# Designing a minibinder against a class II cytochrome c

A methionine with an aspartate next door marks this site on a class II cytochrome c from Ectothiorhodospiraceae. Alongside it runs a target helix that mixes arginines with nonpolar side chains.

Target sequence: MIKAIRNGCLVVAMGGSLVFPAMAADPEAIVDYRQGVMSSLGGNAAASAAIIMDGVDFRDNLEQHARILAEFTRDIPALFPEGSDVGDNDAREAVWSDRQTFEERAAETRDAAEAFYAVVREDGTDREIMAAFRDLGQSCRACHDDFRD

Starting binder, a 94-residue helical protein: MSEEEKKKRLKDLKEDLKIVRDYKIAMVDGEEFTAFANALIEKIEKMETVEEILELVEKLYNEAKKKVDGGEDNSKAMVGFLAQTRSVLYVAQR

The predicted pose of the binder on its target:
């Protein structure tokens, strides 16, 4: 079949191999989505802090909050694709220009969130839970200091 | 409760309060708050009973709360930290 399609170059898109577009949505919609994800992470972190640090009596919900934190920190760099430095956007240019450092900070947050989820899921002591949650908070701060306005 | 049990309980409490401090410093990120939080923990380290520590924390909470109620928004982080510290102390008194 080496030359069967030469005259049919216009029908390449209709061949037996469908190329699914890897195109992201409009860049401003991507910004809206990641701001929604960051807001959700912030809300779950605040709820976790209320339970852990302030003694608010919703302890049964803590595992669910920790799970959400772990799930949505798993691939933070995917929320910041090339071309999404647009619109009403708090991300610094360094997210893209110093990408290696950004990915390292995101991985630290991912690991800290997974560790927090693990200690909560495994019924760790109050101190172990507090320490893992502190470590998660410190990792969020470290990334924000370098990469958010 | 024996004196040894009281000492262990106090030591554990002080470790928990250091964790609360470290978390809150990461969240607030201000030189004034950081200095306040570190100074409070340093003072608590020198104290010998949960009751003394709670009395100090309640006093400081009330003072910071008055400032916030009077419009000093920069004291809100101190109120939050003191409330969290008080919560940990309250559990320790049981």
């Amino acid at each position: 079949m080496i030359k069967a399609i030469r005259n049919g170059c216009l029908v390449v898109a209709m061949g037996g191999s469908l190329v699914f577009p890897a195109m992201a949505a409009d860049p401003e919609a991507i910004v809206d989505y990641r701001q929604g994800v960051m807001s959700s992470l912030g809300g779950n972190a605040a709820a976790s802090a209320a339970i852990i640090m302030d003694g608010v009596d919703f302890r049964d919900n803590l595992e669910q909050h920790a799970r959400i934190l772990a799930e949505f920190t798993r691939d933070i760099p995917a929320l910041f694709p090339e071309g999404s430095d647009v619109g009403d956007n708090d991300a610094r240019e360094a997210v893209w220009s110093d990408r290696q450092t950004f990915e390292e900070r995101a991985a630290e947050t991912r690991d800290a969130a997974e560790a927090f989820y693990a200690v909560v899921r495994e019924d760790g002591t109050d101190r172990e839970i507090m320490a893992a949650f502190r470590d998660l908070g410190q990792s969020c701060r470290a990334c924000h200091d370098d990469f958010r306005d | 409760m024996s004196e040894e049990e009281k000492k262990k309980r106090l030591k554990d409490l002080k470790e928990d309060l250091k964790i609360v401090r470290d978390y809150k410093i990461a969240m607030v990120d201000g030189e004034e708050f950081t200095a306040f939080a570190n100074a409070l923990i340093e003072k608590i380290e020198k104290m010998e009973t949960v009751e003394e520590i709670l009395e100090l924390v309640e006093k400081l909470y009330n003072e910071a709360k008055k400032k916030v109620d009077g419009g000093e928004d920069n004291s809100k982080a101190m109120v939050g930290f003191l409330a969290q510290t008080r919560s940990v102390l309250y559990v320790a008194q049981r």

The structures and binding effects described here are all computed, with nothing measured. Each design is compared with the parent sequence, meaning the best one so far.

Initially, the binder's helix 1 runs past target residues R127, R134 and R141, offering them D12, D16, D22 and D29, with I19 and Y23 providing nonpolar contact. Binder helix 4 meets the target's M53 and D54.

## Helix 4 and the target's D54

The first design is S87A, and predicted affinity is essentially unchanged. The binder's serine hydrogen-bonds to the backbone of target D54. Alanine gives up that bond but still rests against D54, so the hydroxyl appears to add little. The parent sequence stays.

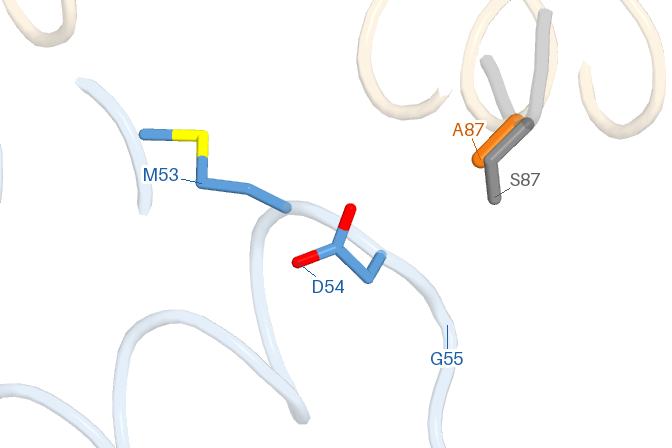
S87A near target M53, D54 and G55, with the old side chain gray, the new one orange and target residues blue. In every panel, a dashed line is a polar contact in that particular model; some don't hold up in repeat predictions, and the text doesn't count them.

With L82H, predicted affinity is higher. Neither residue at this helix 4 position holds a steady contact with the target, but the binder's Q84 gains a hydrogen bond to target D54. The benefit may be indirect, through a small adjustment of the helix. L82H joins the parent sequence.

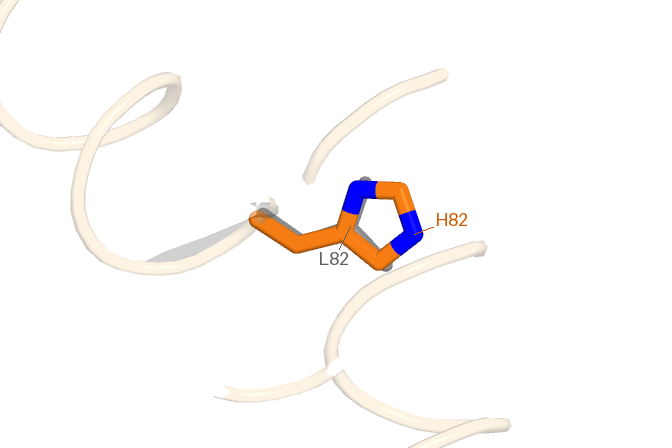
L82H, with no target residue close enough to draw.

## The arginine helix and the M53 patch

D12Q gives lower predicted affinity. In helix 1, D12 forms a salt bridge and a backbone hydrogen bond with target R127. Glutamine still touches the arginine but makes neither bond, and the binder's I19 loses R127 too. The negative charge probably helps hold this arginine in place, and D12 is kept.

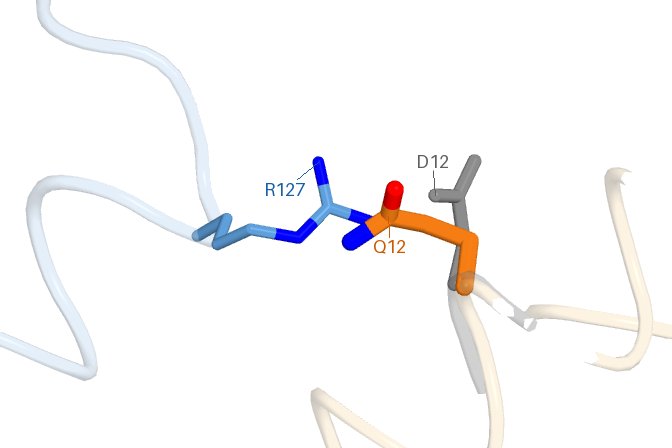
D12Q beside target R127.

For D16N+Y23R+D29A+S87R, predicted affinity is far lower, and the binder cannot be placed reliably. The changes remove the acids paired with target R127 and R141, put a charge where Y23 lies on target A49, M53, F133 and R134, and enlarge the residue beside D54. A more positive binder plausibly suits this arginine-rich site poorly, though no single change can be blamed.

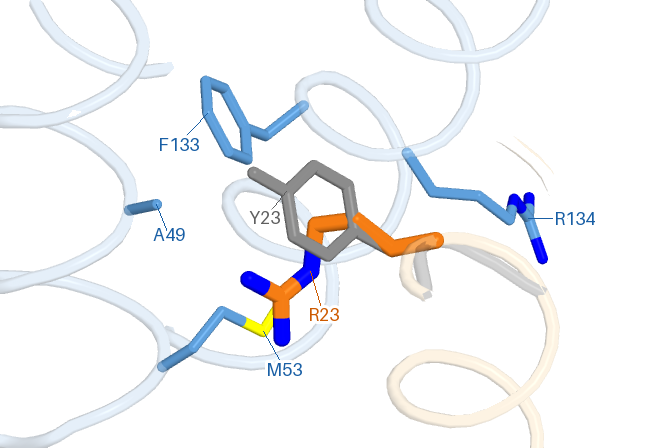
Y23R laid onto the parent's pose, among target A49, M53, F133 and R134.

K7E+E55A+D69E+S87A makes predicted affinity much higher. Binder positions 7 (helix 1), 55 and 69 (helix 3) have no steady target contact before or after, yet the interface rearranges. Position 87 moves from target D54 to M53, and the binder's Q84 leaves both. Binder R86 gains a salt bridge to D54, Y90 settles against M53, and D16 reaches target M130.

Helix 4 seems to find a better seat. S87A alone was neutral in the starting sequence, however, and the credit cannot be divided. All four changes enter the parent sequence.

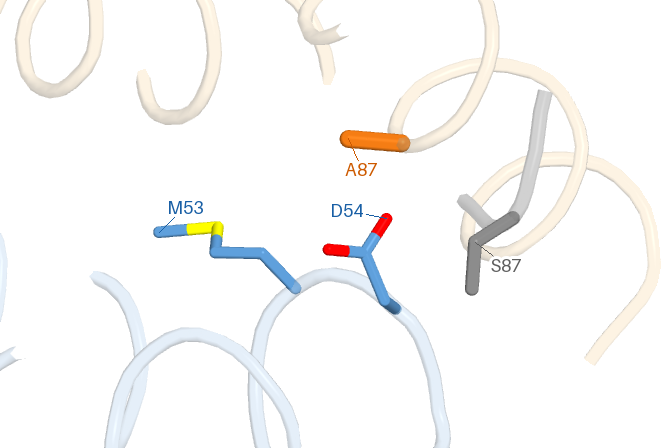
S87A near target M53 and D54, with the old binder laid onto the new pose.

Predicted affinity is lower with D16R. Arginine touches target R127 and M130, but the aspartate's salt bridge to R127 is gone, and the binder's D12 and I19 also lose contacts with R127. Binder V91 gains contact with M130, which apparently cannot offset placing like charges together. D16 stays.

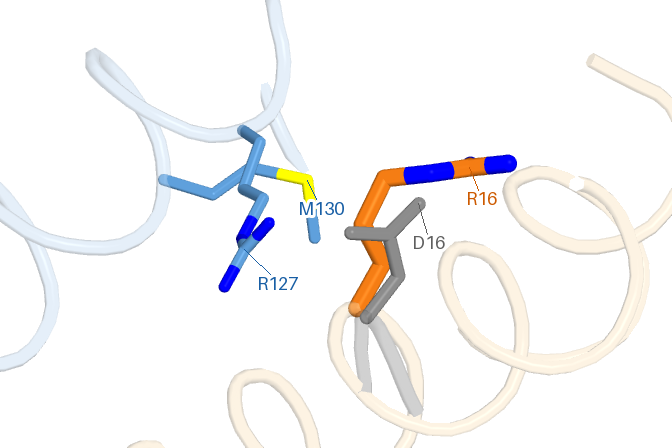
D16R next to target R127 and M130.

Y90L leaves predicted affinity far lower. The helix 4 tyrosine spans target M53, D54 and G55, whereas leucine reaches only D54. Binder V91 picks up M130, but I25 loses its backbone hydrogen bond to target R141. A branched side chain probably cannot cover this stretch as a flat ring does, and the change is dropped.

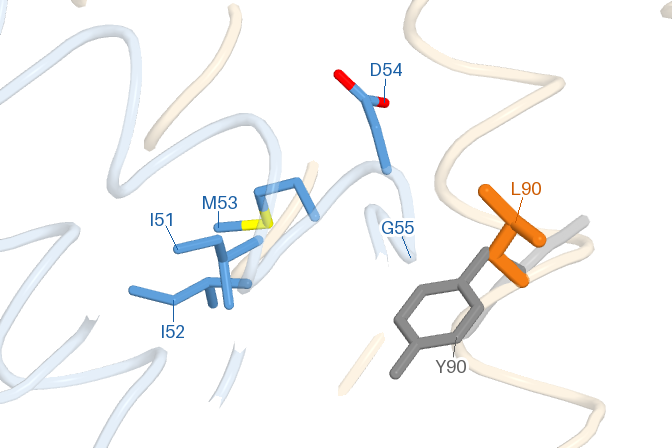
Y90L against target I51 through G55.

The design E15K+I19M+M27L+D29E also has much lower predicted affinity. Binder positions 15 and 29 lose their salt bridges to target R127 and R141, and position 27 leaves G137. The pose shifts: K15 lies against R134, while M19 trades R127 and A131 for M53 and F133. Target R134 pairs with binder D16 instead of D22. Although new salt bridges form, the original alignment along the arginines seems preferable.

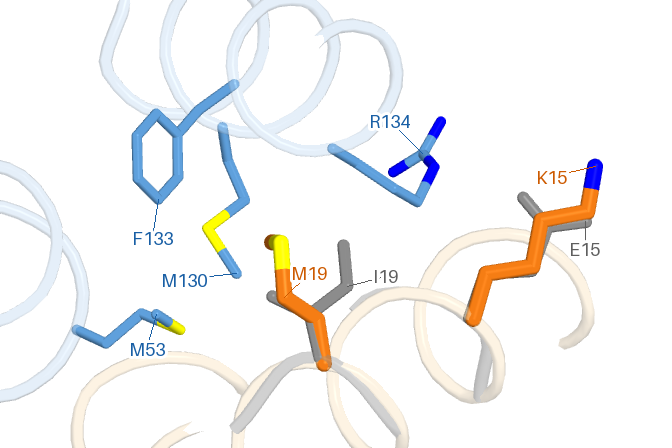
I19M and E15K near target M53, M130, F133 and R134, with the old binder laid onto the new pose.

## The binder's C-terminal region

With R94L, predicted affinity is far lower and no dependable pose emerges. The binder's terminal arginine lies against target D126 and M130 and forms a salt bridge with D126. Leucine could offer nonpolar contact but no charge, which suggests that the salt bridge anchors this end. R94 is retained.

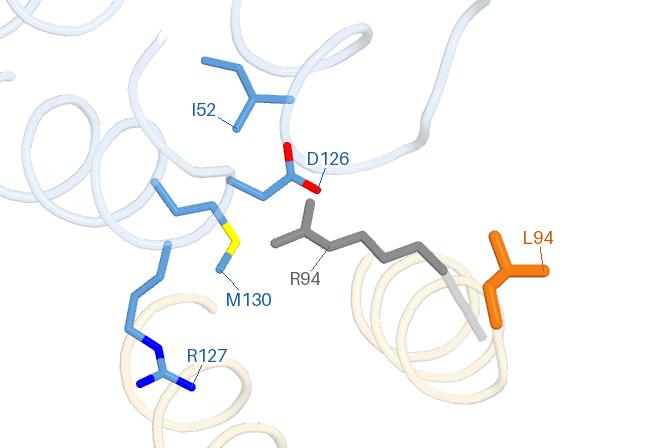
R94L laid onto the parent's pose, near target I52, D126, R127 and M130.

Y90F leaves predicted affinity about level. Phenylalanine covers target M53, D54 and G55 just as tyrosine does. Read together with Y90L, this points to the ring as the useful part and the hydroxyl as dispensable. The parent sequence keeps its tyrosine.

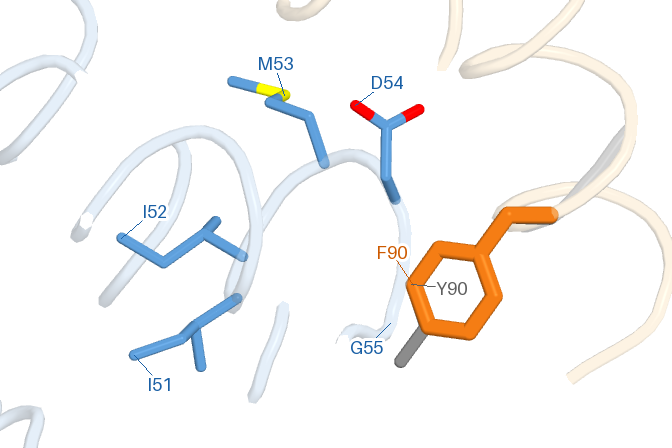
Y90F against target I51 through G55.

After A83Q, predicted affinity is much lower. The helix 4 alanine has no steady target contact, and glutamine only grazes target D54. Around it, binder R86 loses its salt bridge, A87 slips from M53 to D54, Q84 returns to both, and D16 leaves M130. This resembles the earlier seating of helix 4, so the extra bulk may obstruct the newer one. A83 stays.

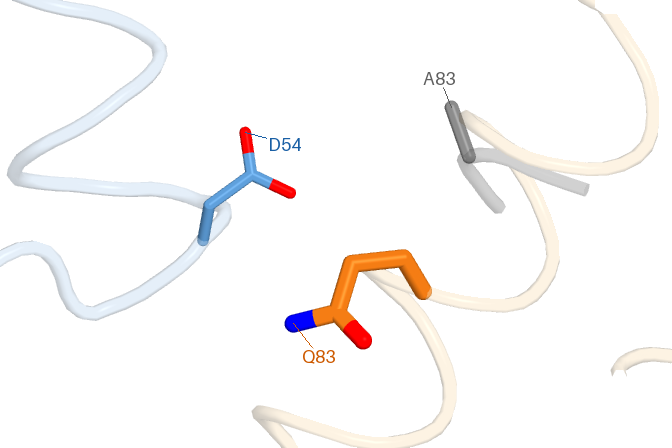
A83Q beside target D54, with the old binder laid onto the new pose.

## The middle of helix 1 and its neighbors

I19Q+V20F+Y23L+A26Q yields far lower predicted affinity. In the parent sequence, I19 nestles among target R127, M130, A131 and R134; glutamine instead hydrogen-bonds to the backbone of F133. F20 spreads from target M53 onto A49 and D54, L23 moves to A45 and A46, and Q26 leaves Q138 and R141 to brush G42. Binder D12 loses R127 entirely. Reshaping this face apparently slides the helix along the site, with the individual causes unresolved.

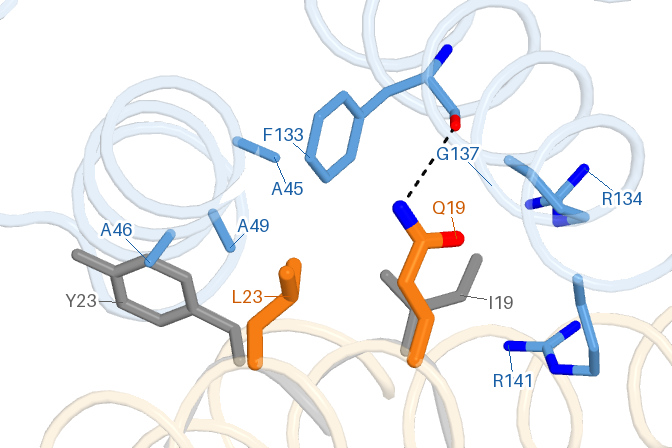
I19Q and Y23L near target A45, A46, A49 and F133, with the old binder laid onto the new pose.

Predicted affinity is again much lower for D12Y+I19L+R86K+V91S, which has no trustworthy pose. It removes an acid from target R127, reshapes the side chain against M130, alters the partner of D54, and makes a residue that skims M53 and M130 polar. Losing D12 fits the D12Q result, but the other changes may contribute.

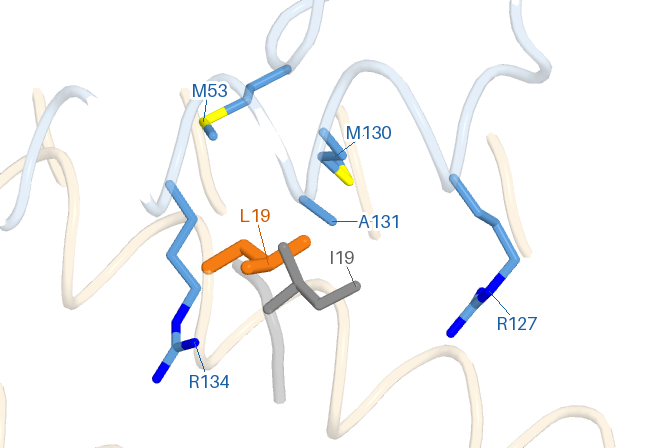
I19L among target M53, R127, M130, A131 and R134.

Y23V makes little difference to predicted affinity. Valine keeps target M53, F133 and R134 while giving up A49 and G137. Binder neighbors fill in, with M27 moving from G137 to A49 and A26 reaching G137. Binder R94 gains a hydrogen bond to the backbone of target I52, while D22 loses its salt bridge to R134. These trades seem to balance, so a ring is optional here. Y23 remains in the parent sequence.

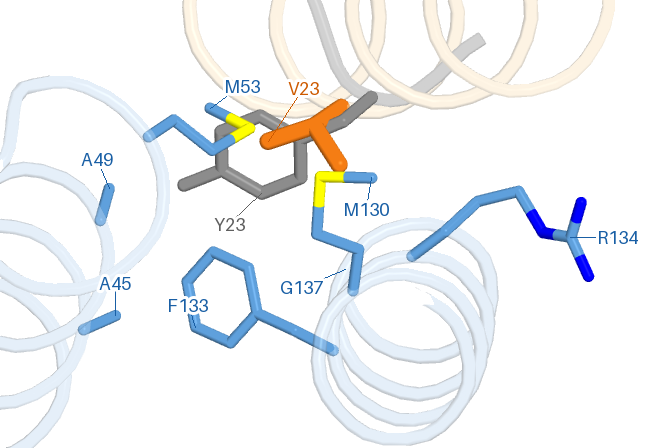
Y23V near target A49, M53, F133, R134 and G137.

V20I+Y23W+I25Y+A26R brings far lower predicted affinity. I20 keeps target M53, but W23 leaves R134 and G137 and reaches A45. Y25 and R26 only skim R141, losing the backbone hydrogen bonds that both positions made to it. In the shifted pose, binder I19 also loses R127 and A131. Every change adds bulk, so crowding is a reasonable explanation for the set.

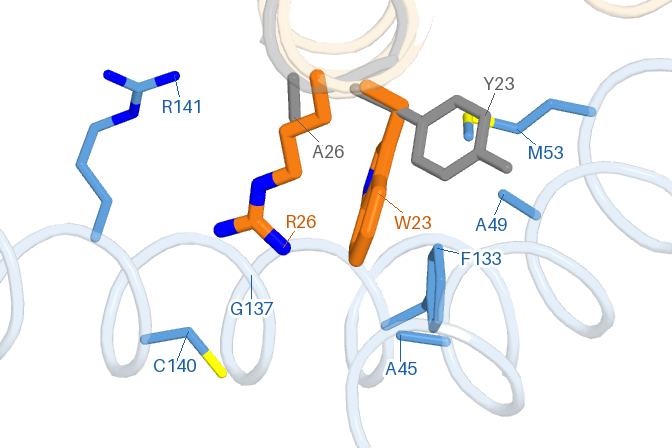
Y23W and A26R near target A45, M53, F133 and R141, with the old binder laid onto the new pose.

On its own, A26Q results in lower predicted affinity. Glutamine preserves the alanine's contact with target Q138 and its backbone hydrogen bond to R141, and even adds a bond to the backbone of Q138. The contacts do not explain the decline. A26 is kept.

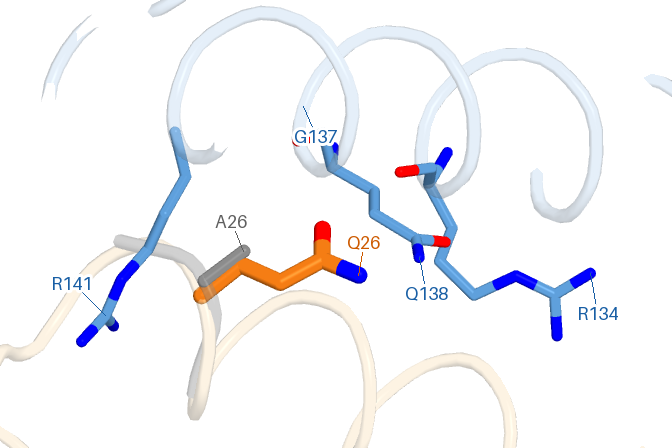
A26Q beside target R134, G137, Q138 and R141.

For I19V+A87G+V91A+R94F, predicted affinity is much lower and the binding pose is uncertain. The first three changes trim side chains facing target M53 or M130, and glycine may loosen helix 4. R94F removes the charge paired with target D126, echoing R94L, though its share is not isolated.

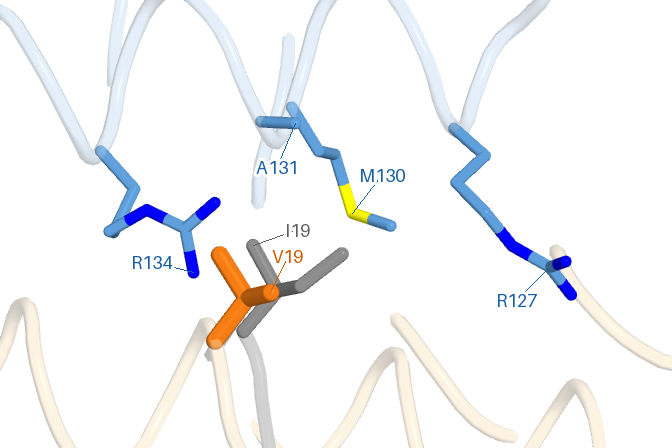
I19V laid onto the parent's pose, among target R127, M130, A131 and R134.

## What the site asks of a binder

The best design overall carries K7E+E55A+D69E+L82H+S87A. Its predicted affinity is far higher than that of the starting binder, and its interface is modelled with confidence.

Final sequence: MSEEEKEKRLKDLKEDLKIVRDYKIAMVDGEEFTAFANALIEKIEKMETVEEILALVEKLYNEAKKKVEGGEDNSKAMVGFHAQTRAVLYVAQR

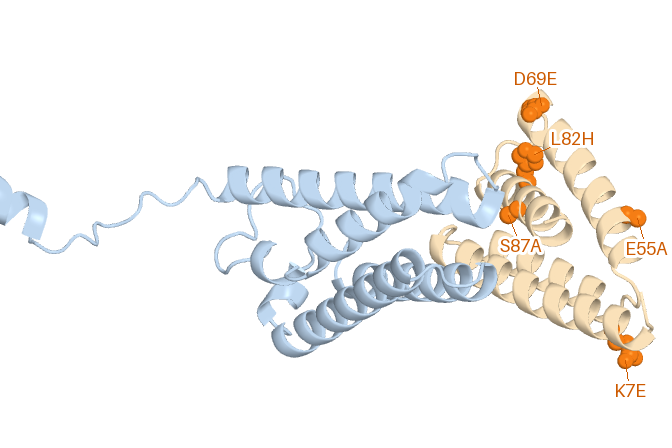
The final complex, with the target pale blue, the binder pale orange and side chains that differ from the start as orange spheres.

The predictions favor an acidic helix 1 along the target's arginines: binder D12, E15 and D16 at R127, D22 at R134, and D29 at R141. Single changes support D12 and D16, while the others rest on modelled contacts and combined changes. Positive charge belongs opposite the target's acids, with binder R94 at D126 and, less directly tested, R86 at D54.

Between these charges, the models favor nonpolar cover for target M53, M130 and F133. Binder position 90 does best with an aromatic ring, and position 23 accepts tyrosine or valine. I19, V20 and A87 complete the patch, although I19 and V20 change only in combination with other residues.

Small side chains are preferred at binder positions 26 and 83. The predictions argue against enlarging them, removing the charges at 12, 16 or 94, or adding bulk at several places along helix 1 at once.